The target is a DUF7793 domain-containing protein from Cytophaga hutchinsonii: MSKKYESECIKFYIEEGILYGIYLAPVLTLEVAQEVVKQRLLFAAGVTYPVLADIRNIKSVTSQARAFFAKPESNTFISAGALIVNNIFLETIGNIFIYLNKPSIPSRLFRNEQDAVKWLKTFL

The starting design is a 63-residue minibinder: DDDDDDDEDEENKRSLKRLIREYRRQLRKYPRDSKDYKFIKKQLNKLIKALRRILDDDDDDDQ

Backbone model:
């Protein structure tokens, strides 16, 4: 049985060596972003994982939240990051984020979970 | 009882307009011939196209 974490903002679990982060909050504010990173670090407990971030429930993302996720320390214990998106709004935010911030980890957008998992498994 | 579609369209329009405005502001920070400008402009054009598609559907409803 995989360990799990769930709050109003996010659910974490590990499956086949991949850390899944399922975003539950509809608005990704600075406060939500800070809580998500804090809880992921506690959940990972010093172990580095490829991460699947499912952001399909997000309706808006503040500029402060985007700036927070751009900090290198926000990627601590992540070997690769996959973002799951389902609309042009999220896709554009993610594409610009990756381009401008040049994350220290390999980062990609996916329109479906299966492709993301296949890609993330190459980092196991 | 199906007016939810109108509310989603207005929310989508508002969200797209806000994001377009934000990225136009960001775009001004880059030289127009830079790689960064071209990349952000390409993404911005995708948002503008999506907004235009929504606005064209509204205009067609005048018929």
């Amino acid at each position: 049985m995989s360990k799990k974490y769930e709050s109003e903002c996010i659910k974490f679990y590990i499956e086949e060596g991949i850390l899944y982060g399922i975003y539950l909050a509809p608005v990704l504010t600075l406060e939500v972003a800070q809580e998500v990173v804090k809880q992921r670090l506690l959940f990972a407990a010093g172990v580095t994982y490829p991460v699947l971030a499912d952001i399909r429930n997000i309706k808006s993302v503040t500029s402060q939240a985007r700036a927070f996720f751009a900090k290198p320390e926000s990627n601590t214990f992540i070997s690769a990051g996959a973002l799951i998106v389902n609309n042009i709004f999220l896709e554009t935010i993610g594409n610009i984020f990756i381009y401008l911030n040049k994350p220290s980890i390999p980062s990609r957008l996916f329109r479906n979970e299966q492709d993301a998992v296949k890609w993330l498994k190459t980092f196991l | 009882d199906d007016d939810d579609d109108d509310d989603e369209d207005e929310e989508n329009k508002r969200s797209l307009k806000r994001l377009i405005r934000e990225y136009r502001r960001q775009l001004r920070k880059y030289p127009r011939d830079s790689k960064d400008y071209k990349f952000i402009k390409k993404q911005l054009n995708k948002l503008i196209k999506a907004l235009r598609r929504i606005l064209d559907d509204d205009d067609d409803d005048d018929q």

The binder lays two helices against a largely helical patch of the target. The patch includes nonpolar Ile88, Phe89, Ile93, Ile96 and Leu100, along with Thr92, Asn95, Tyr99 and the charged Lys59 and Arg66. Every residue discussed from 59 upward is the target's, and lower numbers are the binder's.

All structures and effects on binding are computed, and none has been tested experimentally. Each step alters the incumbent, the best design so far.

## Step 1: Phe39Tyr

Phe39, on the binder's second helix, packs against target Asn95, Ile96 and Tyr99. Phe39Tyr leaves a weaker predicted binder, with no reliable placement on the target. The added hydroxyl may be hard to accommodate in this close packing.

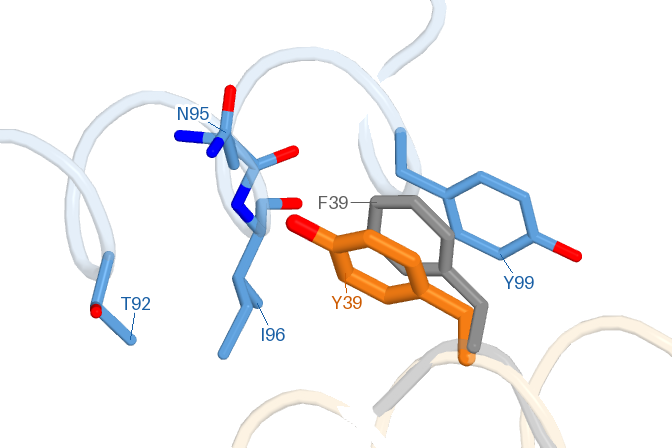
Phe39Tyr overlaid on the earlier pose near Asn95, Ile96 and Tyr99, with the old side chain gray, the new one orange and target residues blue. Here and below, any dashes link polar atoms that lie close in one sampled model; the text goes by what most predictions agree on, which may be fewer bonds.

## Step 2: Glu22Ala

Glu22, on the first helix, forms a salt bridge with target Arg66. Glu22Ala probably leaves the binder binding less tightly. Its pose is uncertain, but alanine cannot pair with arginine, which plausibly explains the loss.

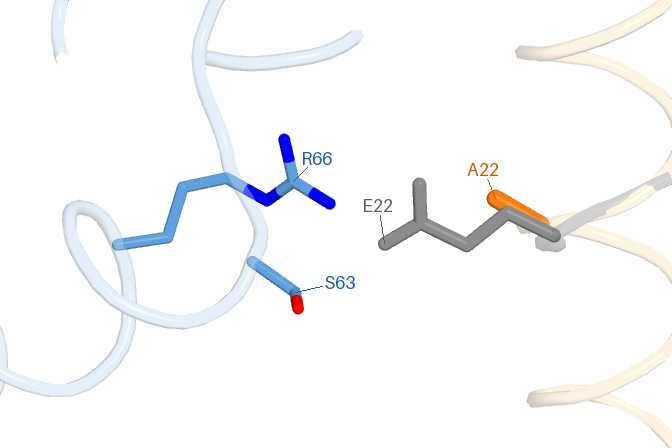
Glu22Ala overlaid on the earlier pose near target Ser63 and Arg66.

## Step 3: Lys46Met

Lys46, on the second helix, rests against target Ile88. The Lys46Met variant's predicted affinity falls sharply, and no dependable pose emerges. Methionine ought to suit an isoleucine neighbor, so that contact does not explain the drop; the lost charge may matter.

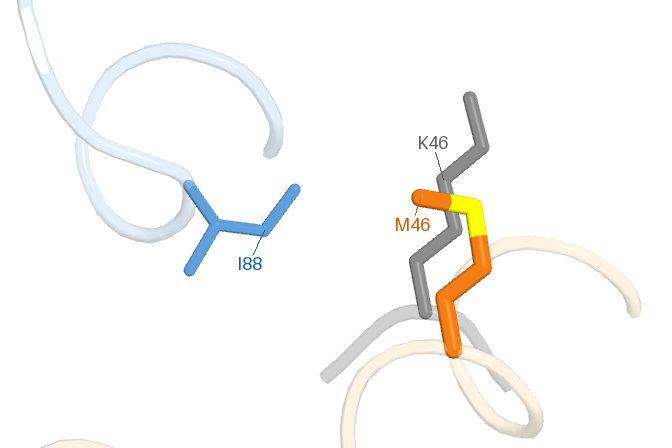
Lys46Met overlaid on the earlier pose beside target Ile88.

## Step 4: Glu11Ser and Tyr30Arg

Glu11, on the first helix, grazes target Lys59, while the binder's loop residue Tyr30 brushes Leu100. Changing them to serine and arginine yields a binder expected to grip less firmly than the incumbent. Its placement is unclear. Making the binder more positive near a target lysine could hurt, but either change might be responsible.

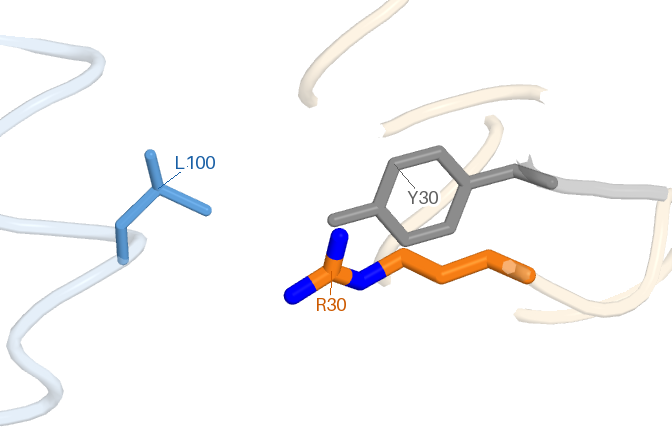
Tyr30Arg beside target Leu100.

## Step 5: Leu19Arg and Tyr23Lys

On the first helix, Leu19 packs against target Phe89 and Ile93, and Tyr23 against Ile96. The Leu19Arg, Tyr23Lys variant, set against the incumbent, is a much weaker predicted binder, without a convincing pose. Burying charges against nonpolar side chains is costly, a likely problem at both positions.

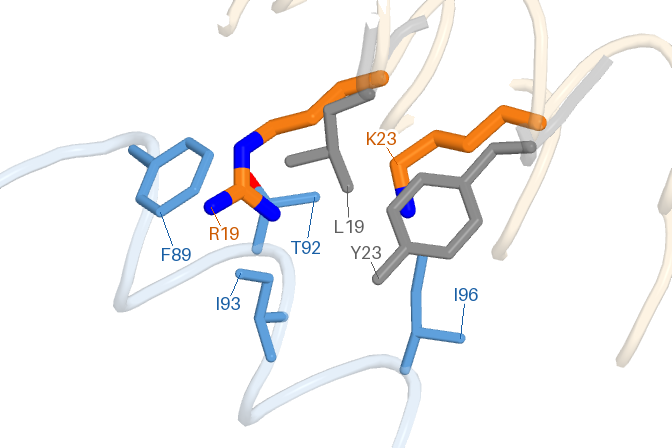
Leu19Arg and Tyr23Lys overlaid on the earlier pose near target Phe89, Thr92, Ile93 and Ile96.

## Step 6: Asp36Ile and Gln43Ser

On the second helix, Asp36 packs against target Tyr99 and hydrogen-bonds to it through both side chain and backbone. Gln43 hydrogen-bonds to Asn95 and lies against it and Ile96. Computed affinity following Asp36Ile and Gln43Ser turns out lower, and the pose is unresolved. Isoleucine gives up polarity and serine gives up reach, so both are suspects.

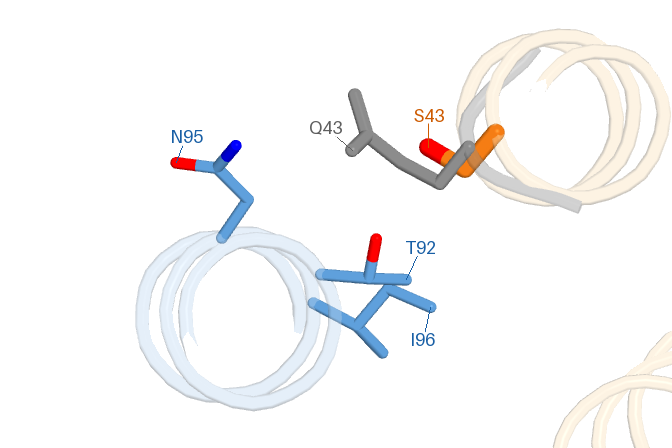
Gln43Ser overlaid on the earlier pose near target Thr92, Asn95 and Ile96.

## Step 7: Asp36Leu

Here Asp36, the partner of target Tyr99, changes alone. Asp36Leu leaves a far weaker predicted binder that finds no clear position on the target. Leucine is roughly aspartate's shape, suggesting that polarity or charge matters here.

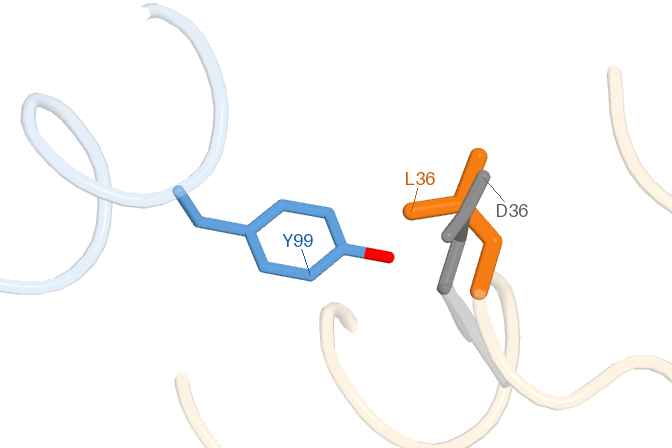
Asp36Leu beside target Tyr99.

## Step 8: Tyr23Val

Tyr23 lays its ring against target Ile96. Tyr23Val probably leaves the binder holding on less tightly, with its placement in doubt. Valine is nonpolar but may be too short to cover the same surface, and it suits helices poorly.

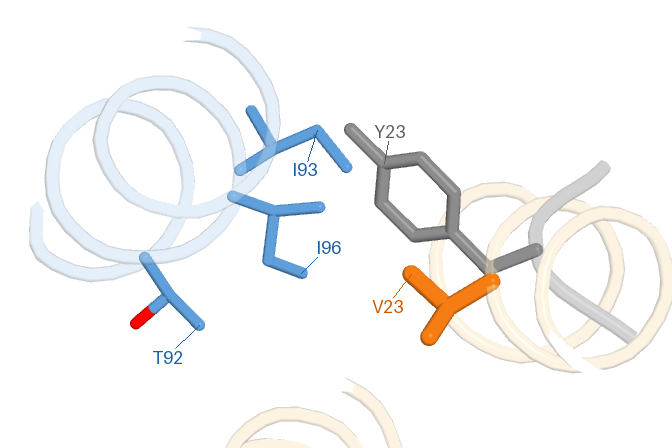
Tyr23Val near target Thr92, Ile93 and Ile96.

## Step 9: Ser15Asn and Ala50Glu

Ser15, on the first helix, packs against target Phe89; Ala50, on the second, only skims Ile88. With Ser15Asn and Ala50Glu, predicted affinity rises greatly, and this variant becomes the incumbent.

Asn15 hydrogen-bonds to the backbone of target Lys59 and packs against Ser60 and Phe89, while Glu50 makes no lasting contact. An amide reaching the target's loop is an appealing explanation, though the pairing prevents crediting either change alone.

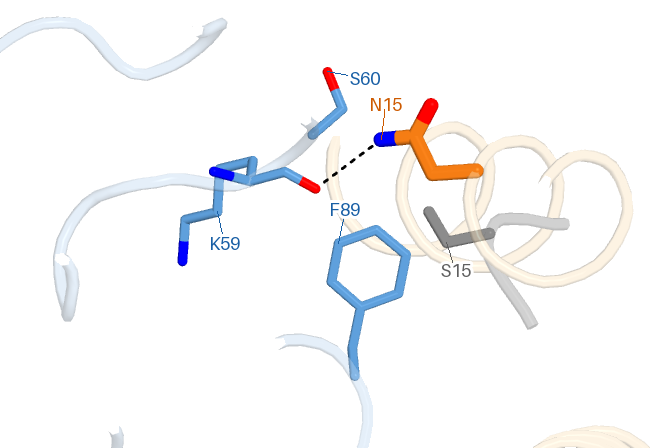
Ser15Asn near target Lys59, Ser60 and Phe89.

## Step 10: Leu19Ser

Leu19 sits against target Phe89 and Ile93. Leu19Ser yields a binder modeled to grip far less firmly than the incumbent.

Ser19 still touches Phe89 but loses Ile93. Elsewhere, Tyr23 loses its packing on Thr92, and the backbone of Lys35 gains a hydrogen bond to Tyr99. A small polar side chain probably leaves this greasy patch underfilled.

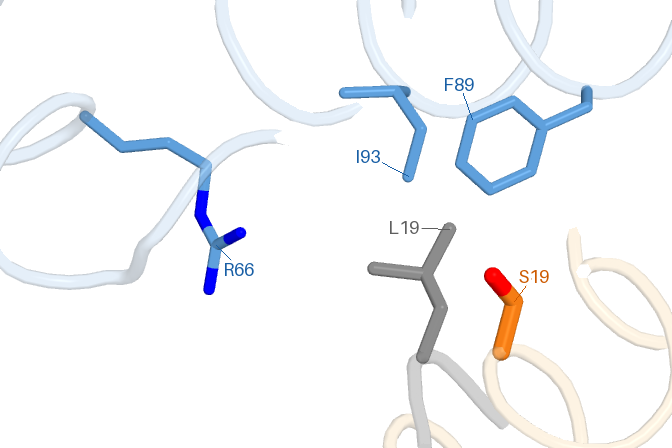
Leu19Ser near target Arg66, Phe89 and Ile93.

## Step 11: Glu8Gln and Leu47Ser

In the incumbent, Glu8 on the first helix forms a salt bridge with target Lys59, and Leu47 on the second packs against Thr92. The Glu8Gln, Leu47Ser variant is a much weaker predicted binder, and its pose cannot be trusted. It sacrifices both a charge pair and nonpolar bulk, with the share of each unknown.

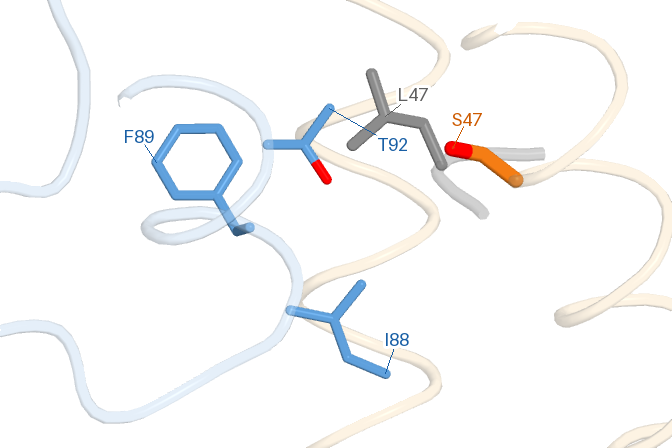
Leu47Ser near target Ile88, Phe89 and Thr92.

## Step 12: Glu8Gln and Glu22Pro

Glu8 pairs with target Lys59, and Glu22 with Arg66. Predicted affinity following Glu8Gln and Glu22Pro turns out far lower, with no settled pose. Neither replacement can form a salt bridge, and proline may also distort the first helix.

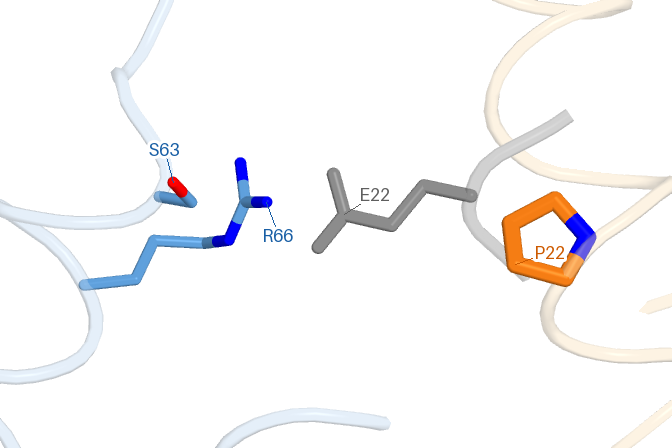
Glu22Pro near target Ser63 and Arg66.

## Step 13: Asn12Tyr

Asn12, on the first helix, makes only glancing contact with target Lys59. Asn12Tyr leaves a stronger predicted binder and is carried forward.

Tyr12 packs against target Asn87 and Phe89. Nearby, Leu16 now meets Phe89 and Glu11 rests on Lys59. The large ring seems to extend the nonpolar cluster around Phe89 beyond asparagine's reach.

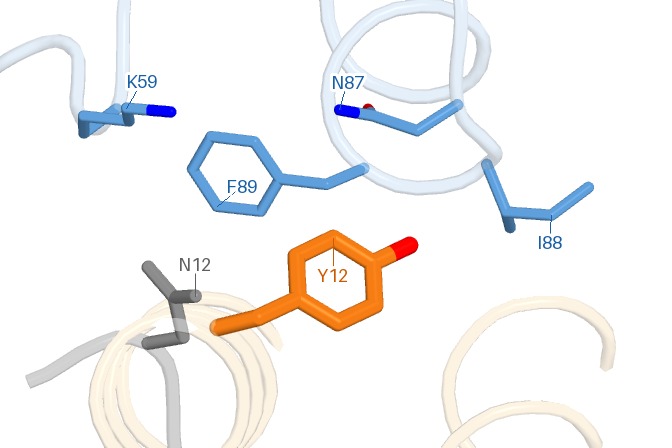
Asn12Tyr near target Lys59, Asn87, Ile88 and Phe89.

## Step 14: Asn15Thr and Tyr30Ile

Asn15 hydrogen-bonds to the backbone of target Lys59 and touches Phe89; Tyr30 lightly brushes Leu100. Together, Asn15Thr and Tyr30Ile probably leave the binder binding much less tightly, and its placement is unreliable. Threonine may be too short to reach that backbone, though losing the tyrosine could also disturb the binder's loop.

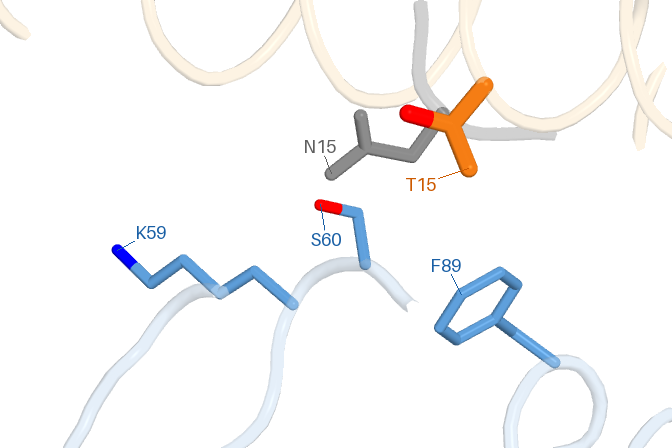
Asn15Thr near target Lys59, Ser60 and Phe89.

## Step 15: Gln43Asn

Gln43 hydrogen-bonds to target Asn95 and packs against it and Ile96. The Gln43Asn variant's predicted affinity is about maintained, so the incumbent stays. Asn43 keeps the hydrogen bond and the Ile96 contact, suggesting that a shorter amide does the essential job.

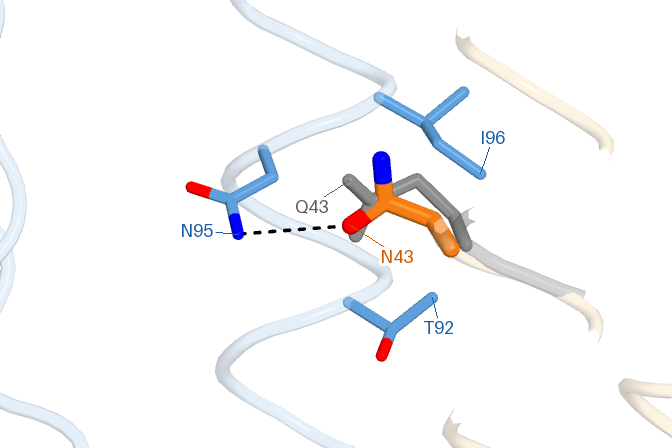
Gln43Asn near target Thr92, Asn95 and Ile96.

## Step 16: Asp36Glu

Asp36 still packs against target Tyr99 and hydrogen-bonds to it. Asp36Glu yields a binder expected to grip about as firmly, and it is not kept.

Glu36 trades the Tyr99 contacts for packing on Leu100. That particular hydrogen bond therefore looks dispensable. Given the results with leucine and isoleucine, an acidic or at least polar side chain may be what counts.

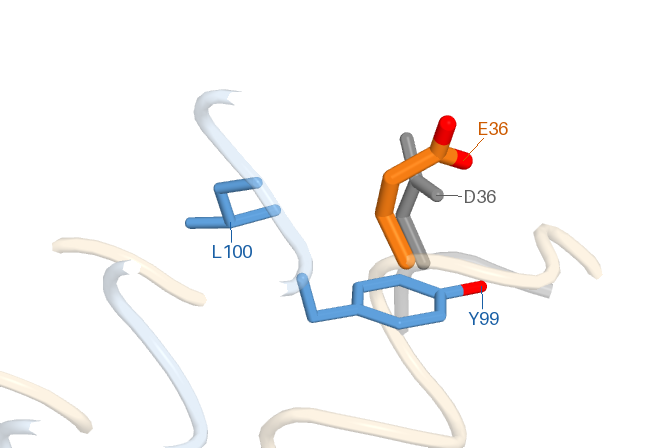
Asp36Glu near target Tyr99 and Leu100.

## Step 17: Gln26Met

Gln26, on the first helix, just reaches target Leu100. The Gln26Met variant, set against the incumbent, is a stronger predicted binder and takes its place.

Met26 packs against Ile96 and Leu100, where a flexible nonpolar chain likely fits better than an amide. Other contacts shift too: Ile40 moves from Leu100 to Ile96, Tyr23 swaps packing on Thr92 for a hydrogen bond to its backbone, and Lys46 gains a salt bridge with target Glu91.

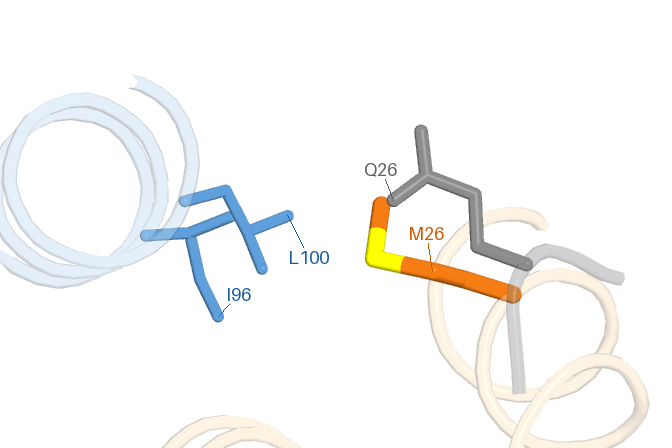
Gln26Met near target Ile96 and Leu100.

## Step 18: Glu10Arg

Glu10, on the first helix, has no persistent contact with the target. Computed affinity following Glu10Arg turns out essentially unchanged, and the incumbent stays. Arg10 makes no lasting contact either, which probably explains why reversing the charge matters so little.

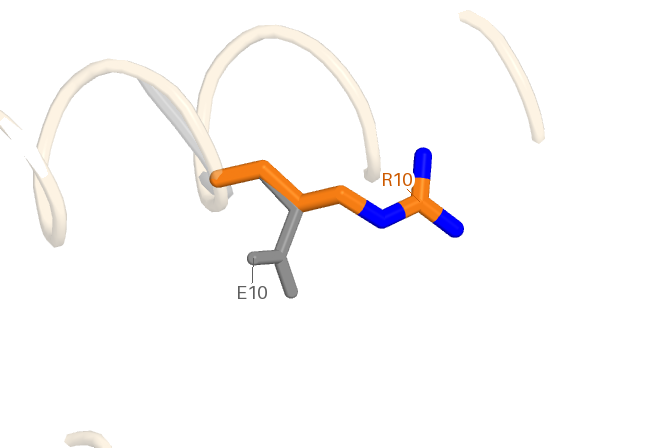
Glu10Arg, with no target residue close enough to draw.

## The best design and what the target favors

The overall best carries Asn12Tyr, Ser15Asn, Gln26Met and Ala50Glu: DDDDDDDEDEEYKRNLKRLIREYRRMLRKYPRDSKDYKFIKKQLNKLIKELRRILDDDDDDDQ

It is predicted to bind far better than the start, with a confidently modeled interface in which Glu50 now also touches target Ile88.

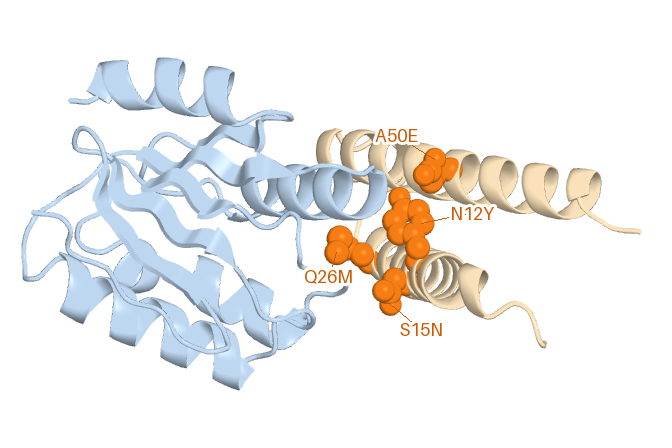
The final complex, with the target pale blue, the binder pale orange and side chains that differ from the start as orange spheres.

The predictions favor generous nonpolar coverage of the target's ridge from Phe89 to Leu100. On the binder's first helix, that means an aromatic ring at 12 and leucine at 19 around Phe89, then tyrosine at 23 and methionine at 26 over Ile96. On the second, phenylalanine at 39 beats tyrosine, while Ile40 and Leu47 add packing, though neither was changed alone.

Around this core, the predictions favor polar partners: an acid at 22 for target Arg66, either amide at 43 for Asn95, either acid at 36 near Tyr99 and Leu100, and lysine at 46 near Glu91. Asparagine at 15 reaches the Lys59 backbone, though its benefit was seen only together with Glu50.

The changes to avoid, by these predictions, are shrinking or charging the core residues, putting nonpolar side chains at 36 or 46, and removing the acid at 22, whether for alanine or helix-breaking proline.